Designing a minibinder against a Parcubacteria 3D domain-containing protein

Target sequence, possibly one domain of the full protein: MHDTALVAKTPLDEGRRRMTVHLTAYSSTFDQTDDTPLITAAGTRVRDGIVAANFLPLYTRIKIPELFGEKVFVVEDRMAKRFQDRVDLWFPDRASAKKFGIKTAEIVVL

Starting binder, 76 residues: MRKLTERMKREIERDFRELMKDVMKDGFGEDDKEFVLHDANRDAYKRNRIDDDDDEFEEELEKFLEELYEKMMKEQ

Predicted complex (target, then binder):
Amino acid sequence: MHDTALVAKTPLDEGRRRMTVHLTAYSSTFDQTDDTPLITAAGTRVRDGIVAANFLPLYTRIKIPELFGEKVFVVEDRMAKRFQDRVDLWFPDRASAKKFGIKTAEIVVL
Amino acid sequence: MRKLTERMKREIERDFRELMKDVMKDGFGEDDKEFVLHDANRDAYKRNRIDDDDDEFEEELEKFLEELYEKMMKEQ
């Protein structure tokens, strides 16, 4: 019994919860000599593999198989309160974040 | 305070113009508007240490950035 579309998108427990979300990108800059943008809501420093999201508990692990294969991301940051259905990926520079752009993709909650 | 002051507006505009210039170097597509508004919004939030639960500030900031974007696009 594992049809994910049956009851209000009931997740399958036979592996992992899946959901389609909007993915956006952000970066942090050092040109302001203020490192406040480098500190996440979890109190950690930004780094490759973190994401911001409001609808997942901090430290939730996810994958984005279509785009990043088996790479594991960790929810360590929050975003503006109005965004309750997005995942925001951190990139080390603006060029990388712009290249990623905005996408819709399935995430797998681990 | 948590109000969008004139000083904050000047600093945000300066930074936003640099962001736009940087992004436009590689061409400007349909999705780049949302990207630059999102990036500028987040940077302003973090730099000014605004609480995430200040809905009035968030709305004011979003409106200001939208207006600034439209102004800059007209300058093209």
């Amino acid at each position: 019994m594992h049809d994910t579309a049956l009851v209000a998108k009931t997740p399958l427990d036979e592996g992992r919860r899946r959901m389609t979300v909007h993915l956006t990108a952000y970066s942090s800059t050092f040109d302001q000599t203020d490192d406040t943008p480098l500190i996440t809501a979890a109190g950690t420093r930004v780094r490759d593999g973190i994401v911001a999201a409001n609808f997942l508990p901090l430290y939730t692990r996810i994958k984005i198989p279509e785009l990043f294969g088996e790479k594991v991301f960790v929810v360590e940051d929050r975003m503006a309160k109005r965004f309750q259905d997005r995942v925001d990926l951190w990139f080390p520079d603006r060029a990388s974040a712009k290249k990623f752009g905005i996408k819709t993709a399935e995430i797998v909650v681990l | 305070m948590r109000k969008l002051t004139e000083r904050m507006k000047r600093e945000i505009e300066r930074d936003f113009r640099e962001l736009m210039k940087d992004v436009m170097k590689d061409g400007f597509g349909e999705d780049d508007k949302e990207f630059v508004l999102h990036d500028a919004n987040r940077d302003a939030y973090k730099r000014n240490r605004i609480d995430d639960d200040d809905d009035e500030f968030e709305e004011e900031l979003e409106k200001f950035l939208e207006e600034l974007y439209e102004k800059m696009m007209k300058e093209q």

The site on the target combines strand residues around Y26 and D88, loops around S27 to Q32 and D77 to F83, and a helix carrying R94, A97 and K98. The binder lays its second helix across this surface, with its first helix near target R94 and K98 and its third near target R82. The structures and binding effects described here, however plausible, are computed and have not been measured. Each trial alters the working design, meaning the best so far, and every replacement is in the binder.

1. Is the L19->W/V23->W/D31->V/R42->L variant a poorer binder than the starting design? Yes, it is predicted to be poorer, and is dropped. Originally, L19 and V23 rest against target R94 and K98, D31 grazes target I102, and R42 forms a salt bridge with target D77. The variant cannot be placed reliably. Bulky tryptophans may crowd the target helix, but no single replacement can be blamed.

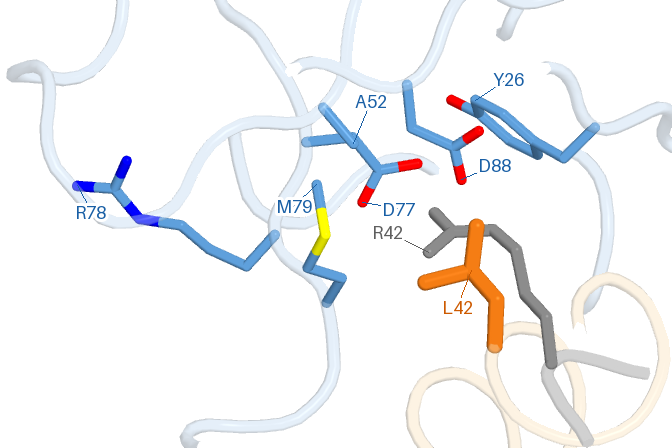
R42->L near target Y26, D77 and M79, with the old side chain gray, the new one orange and target residues blue. These views use one predicted model apiece and draw its polar contacts as dashes; the text counts only contacts that most of the models share.

2. Any binding penalty from L19->E/D39->Q? None is predicted, and no bonus either, so the starting design stays. In the first helix, E19 turns a packing contact with target R94 into a salt bridge. In the second, Q39 reaches further than aspartate, meeting target Y26 and R94 and hydrogen-bonding to the target's S27 backbone. Added contacts need not add up to a gain.

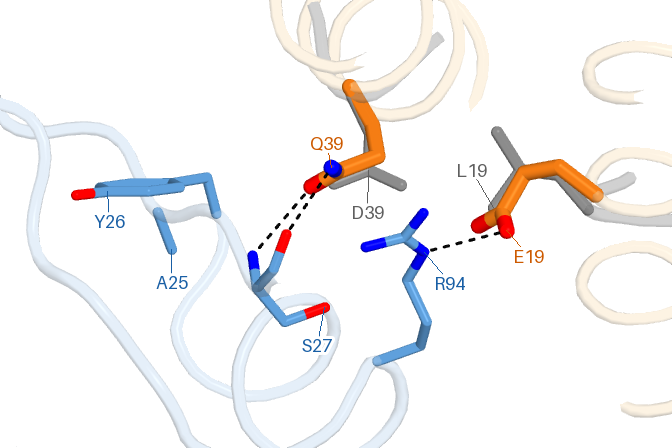
D39->Q and L19->E beside target Y26, S27 and R94.

3. Would I regret ordering D32->N/R42->L/D55->F/E58->S? Probably; predicted binding gets worse, and the variant is set aside. It removes the charges through which D32, R42 and E58 pair with target K98, D77 and R82, and puts a greasy ring near target K81. Lost charge pairing may matter, but there is no dependable model of the complex to check.

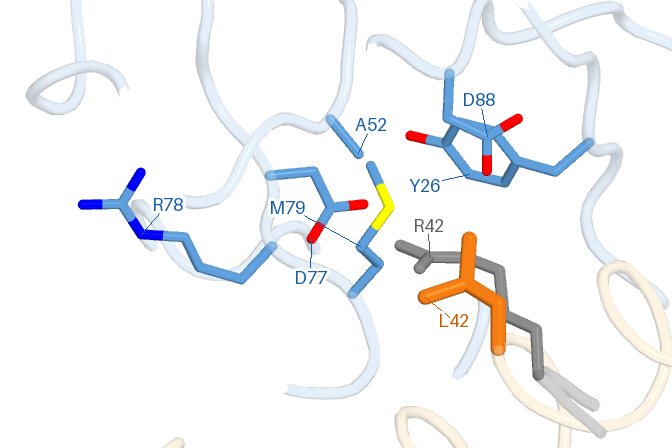
R42->L with target Y26, D77 and R78.

4. Does R42->M/D52->P make a poorer binder? No, it is predicted to make a better one, and becomes the working design. In the second helix, M42 gives up arginine's bonds to target D77 and the R78 backbone, keeps target Y26 and adds target M79. A flexible, nonpolar side chain plausibly suits those neighbors. In the following loop, D52 only brushes target K81, whereas P52 sits against target R78. Either replacement could be responsible.

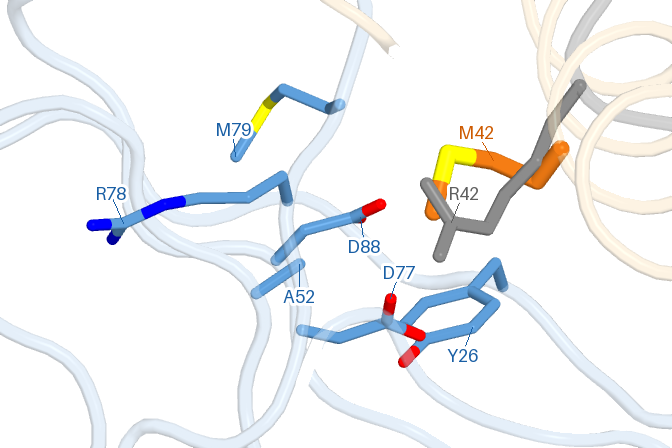
R42->M among target Y26, D77 and M79.

5. Is there a binding cost to D15->S/M42->I/K46->H/D53->S? The prediction shows neither cost nor benefit, and the working design stands. I42 meets target Y26 and M79 just as methionine does, suggesting some latitude in nonpolar shape. Nearby, H46 exchanges lysine's salt bridge with target D77 for hydrogen bonds to target D77 and S28. Positions 15 and 53 remain at the fringe.

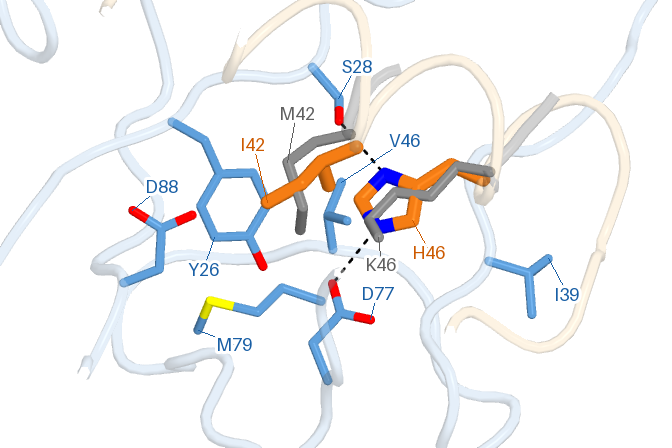
K46->H and M42->I near target Y26, S28, D77 and M79.

6. Is V23->I/E58->D an order I'd regret? Not really; predicted binding is about the same, so neither is adopted. I23 still leans on target K98, though its backbone hydrogen bond goes. In the third helix, the shorter D58 loses target A80 and the K81 backbone but keeps the salt bridge to target R82.

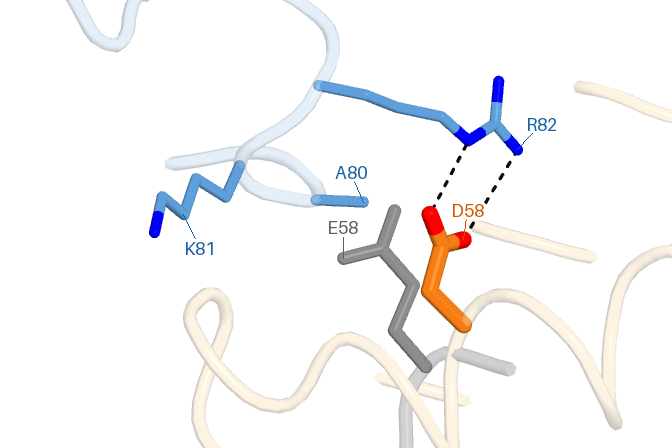
E58->D beside target A80, K81 and R82.

7. Does E18->D/D43->E/R47->M/E58->R bind less well than the working design? No, it is modelled as equivalent, and is not kept. R58 loses the salt bridge with target R82 and lies along target M79 and A80 instead. Meanwhile D18 gains a bridge to target R94, M47 shifts from target F30 to L38, and E43 stays marginal. Gains and losses may cancel.

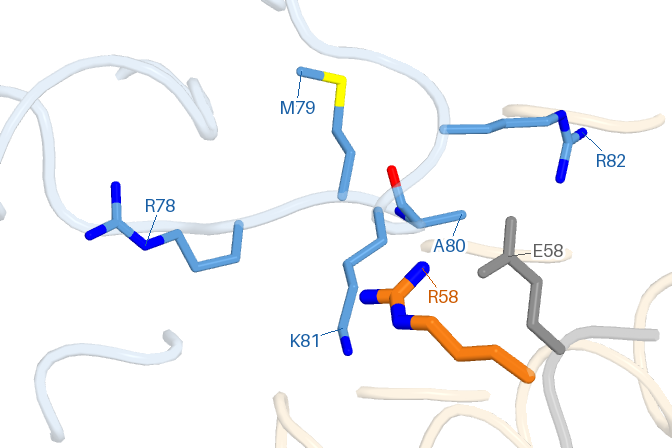
E58->R with target M79, A80 and R82.

8. Any penalty from D15->E/E18->I/L19->Q/D32->H? Yes, a binding penalty is predicted, so the working design stays. Along the first helix, E15 gains a salt bridge to target R94, while I18 and Q19 touch that arginine much as before. H32 loses aspartate's bridge to target K98 and finds no stable partner. That loss is a possible cause, although binder D26 now pairs with the lysine.

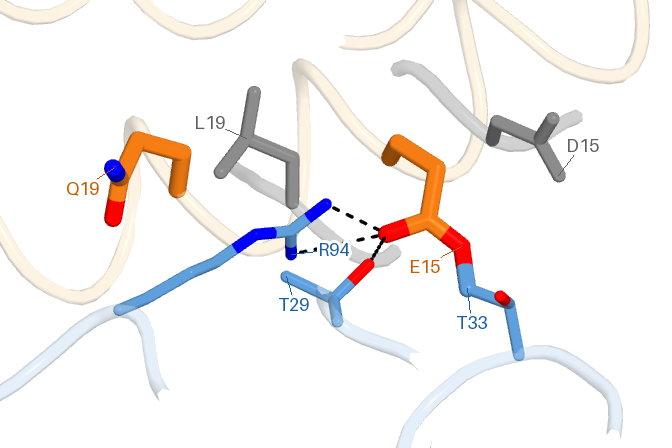
D15->E and L19->Q near target R94.

9. Would ordering F35->V/P52->A be a mistake? Not really; computed binding hardly moves, and the variant is not carried forward. In the second helix, phenylalanine covers target A97 and K98, while valine meets target K98, G101 and I102. A52 lets go of target R78, so the proline's contact appears dispensable here.

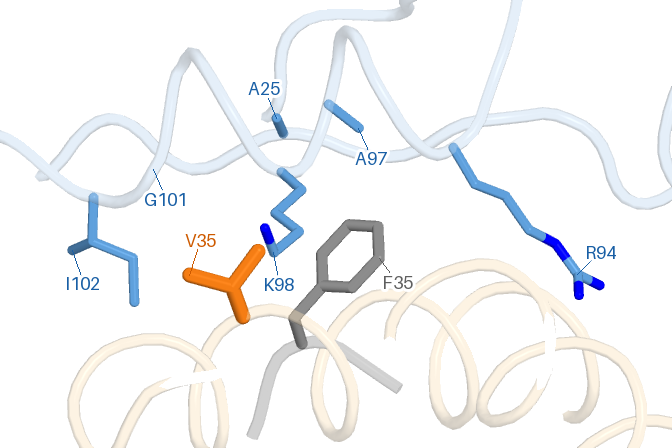
F35->V with target A97, K98, G101 and I102.

10. Is the L19->S/D22->R/D39->F/D43->P variant a poorer binder? Yes, it is predicted to be far poorer, and is discarded. No credible bound arrangement emerges. R22 puts a positive charge where aspartate pairs with target R94, F39 cannot make aspartate's hydrogen bonds to target S27, and S19 offers target R94 less surface. Proline may also distort the second helix. These effects cannot be separated.

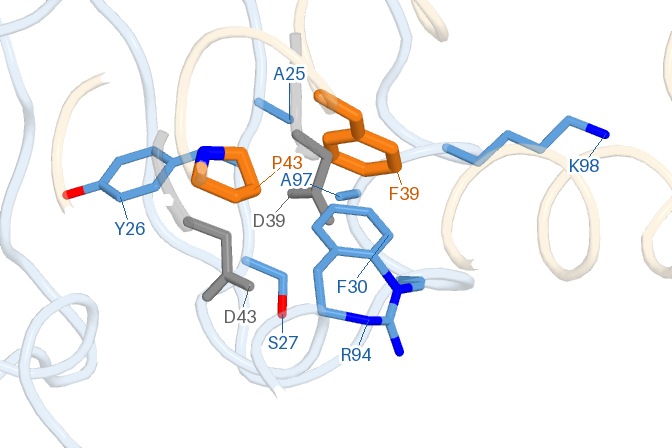
D39->F and D43->P near target Y26, S27 and F30.

11. Does D32->P/D43->E carry a binding penalty? Yes, in the prediction it does, and it is dropped. The variant has no trustworthy placement on the target. Since E43 is tolerated in trial 7, suspicion falls on P32, which removes the acid facing target K98 and constrains the backbone early in the second helix.

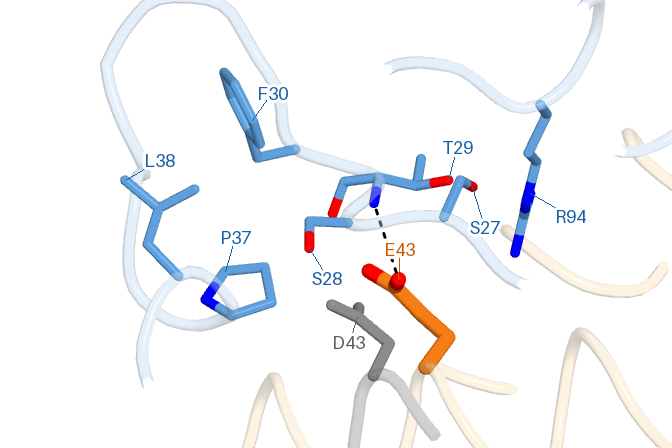
D43->E beside target S27, F30 and L38.

12. Would I be sorry to have ordered V23->I/D55->E? Not really; binding is expected to stay about level, and the working design remains. I23 again rests on target K98 without the backbone hydrogen bond. In the third helix, E55 preserves aspartate's salt bridge with target K81, whose flexible side chain can presumably reach either acid.

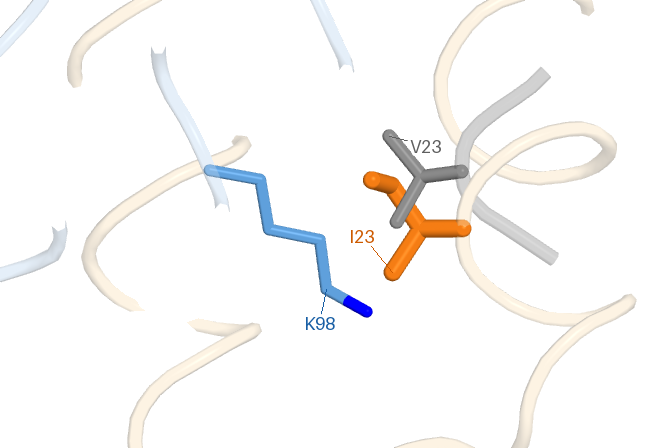
V23->I next to target K98.

13. Is E18->N/D43->N a weaker binder? No, it is predicted to be equivalent, and is passed over. N18 stays on the outskirts of target R94. Position 43 moves from skimming target F30 and L38 to touching target S28 and hydrogen-bonding to the S27 backbone. Elsewhere, binder E34 loses its bridge to target R86, perhaps offsetting the new contacts.

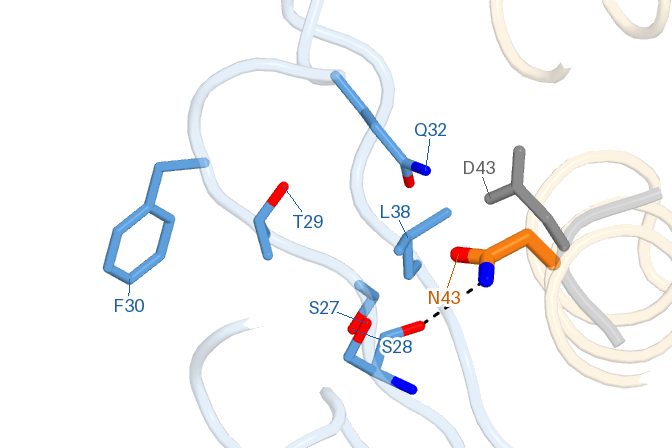
D43->N with target S27, S28 and F30.

14. Any binding cost from E18->T/F35->I? Yes, a cost is predicted, so neither is kept. T18 loses a faint contact with target R94. I35 leaves target A97 and K98 and holds only target I102. Losing the target helix may matter, since the tolerated valine of trial 9 keeps K98, but size alone does not explain the difference.

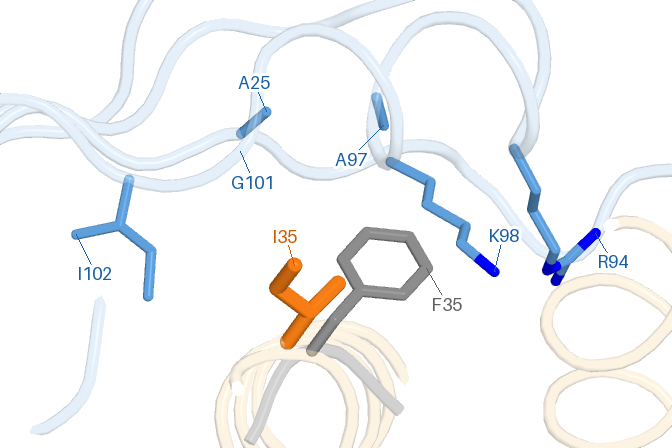
F35->I near target A97, K98 and I102.

15. Is D39->Y/D43->Q something I'd regret ordering? No, predicted binding improves greatly, and this becomes the working design. In the middle of the second helix, D39 offers hydrogen bonds to target S27. Y39 still bonds to that serine while fitting against target Y26, R94 and A97. A turn along, Q43 trades glancing contacts for a hydrogen bond to the target's S27 backbone. Asparagine makes such a bond in trial 13 without a gain, hinting that tyrosine's broad ring matters more, though neither replacement is tested alone.

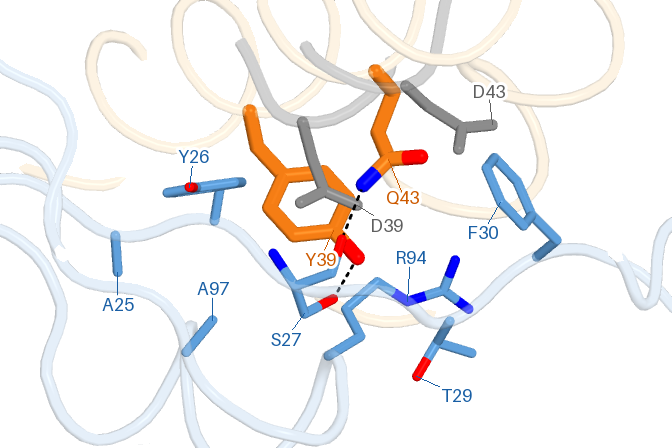
D39->Y and D43->Q among target Y26, S27, R94 and A97.

16. Does A40->S/N41->H/E58->D/Y69->F give a poorer binder? No, the prediction is a better one, and all four are carried forward. Positions 40 and 69 make no lasting target contact, H41 only grazes the target's A80 to F83 loop, and D58 keeps target R82 while losing A80 and K81. These contacts do not explain the gain. New salt bridges elsewhere, from binder E18 to target R94 and binder D26 to target K98, may contribute.

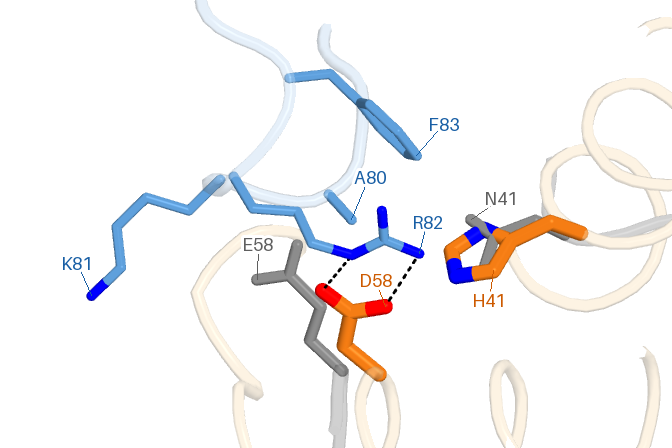
E58->D and N41->H beside target A80, R82 and F83.

17. Any penalty from E18->I/E34->Q/F35->D/D58->M? Yes, a large predicted binding penalty, and the working design stays. The variant cannot be positioned with confidence. It removes the acids that pair with target R94, R86 and R82, and puts a charge where F35 covers target A97, K98, G101 and I102. Burying aspartate there is probably costly, but its share is unknown.

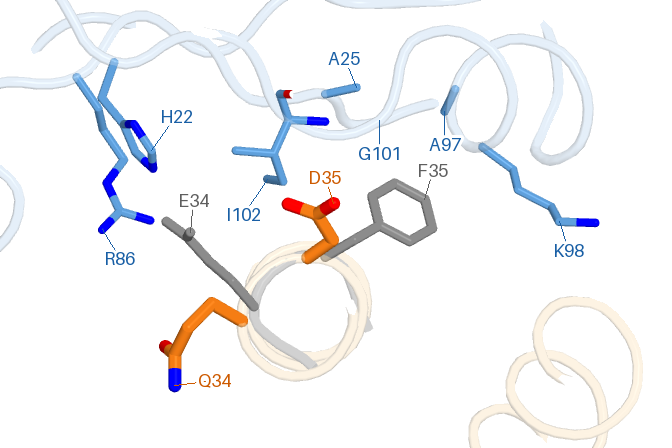
F35->D and E34->Q, laid onto the earlier design's pose, near target H22, R86, A97 and I102.

18. Would I regret ordering M24->K/M42->R/Y45->R/P52->F? Probably; modelled binding worsens, and it is not adopted. R42 forms salt bridges with target D77 and D88 but loses target M79. K24 stays off the interface, R45 keeps tyrosine's contact with target A80, and F52 spreads onto target N54 and K81. Elsewhere, binder H38, R47 and D55 lose polar bonds. The result echoes trial 4 in suggesting that arginine suits position 42 less well than methionine, without isolating it.

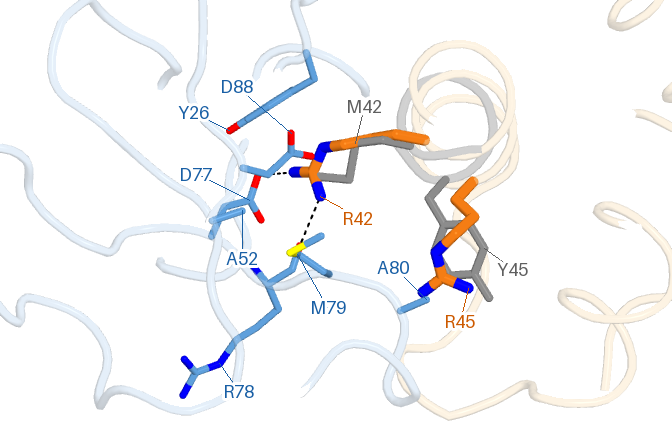
M42->R and Y45->R with target Y26, D77, M79, A80 and D88.

The best design is that of trial 16, which also carries the replacements of trials 4 and 15. It is predicted to bind far better than the starting design, with a confidently modelled interface.

Final binder: MRKLTERMKREIERDFRELMKDVMKDGFGEDDKEFVLHYSHMQAYKRNRIDPDDDEFDEELEKFLEELFEKMMKEQ

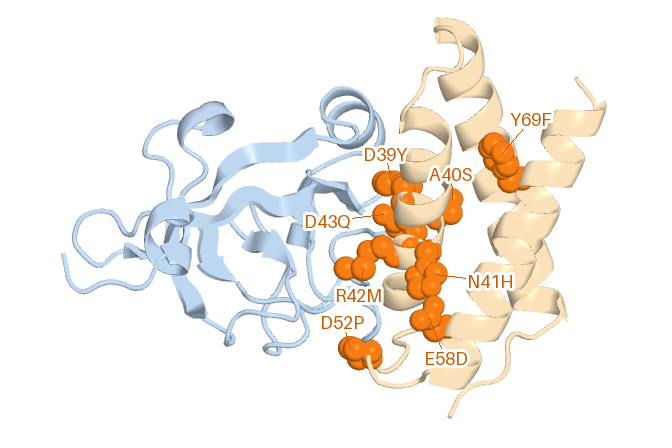
The whole final complex, with the target pale blue, the binder pale orange and side chains that differ from the start as orange spheres.

For this target, the predictions favor a central helix with nonpolar contacts flanked by polar ones. They favor tyrosine at binder position 39, between target Y26, S27, R94 and A97, together with glutamine at 43 for the target's S27 backbone. Position 42 suits methionine or isoleucine against target Y26 and M79, and 35 suits phenylalanine over target A97 to I102, with valine tolerated. Binder H38 and K46 supply polar partners for target D88 and D77.

Around this core, the favored design sets acids opposite the target's basic residues: binder E18 at R94, D22 and D26 at K98, E34 at R86, D55 at K81, and D58 and E62 at R82. Individual bridges can be traded, but removing several together accompanies weaker predicted binding. The predictions also discourage prolines in the second helix, aspartate at 35, paired tryptophans at 19 and 23, and replacing D32, although each of these warnings comes from variants with other replacements too.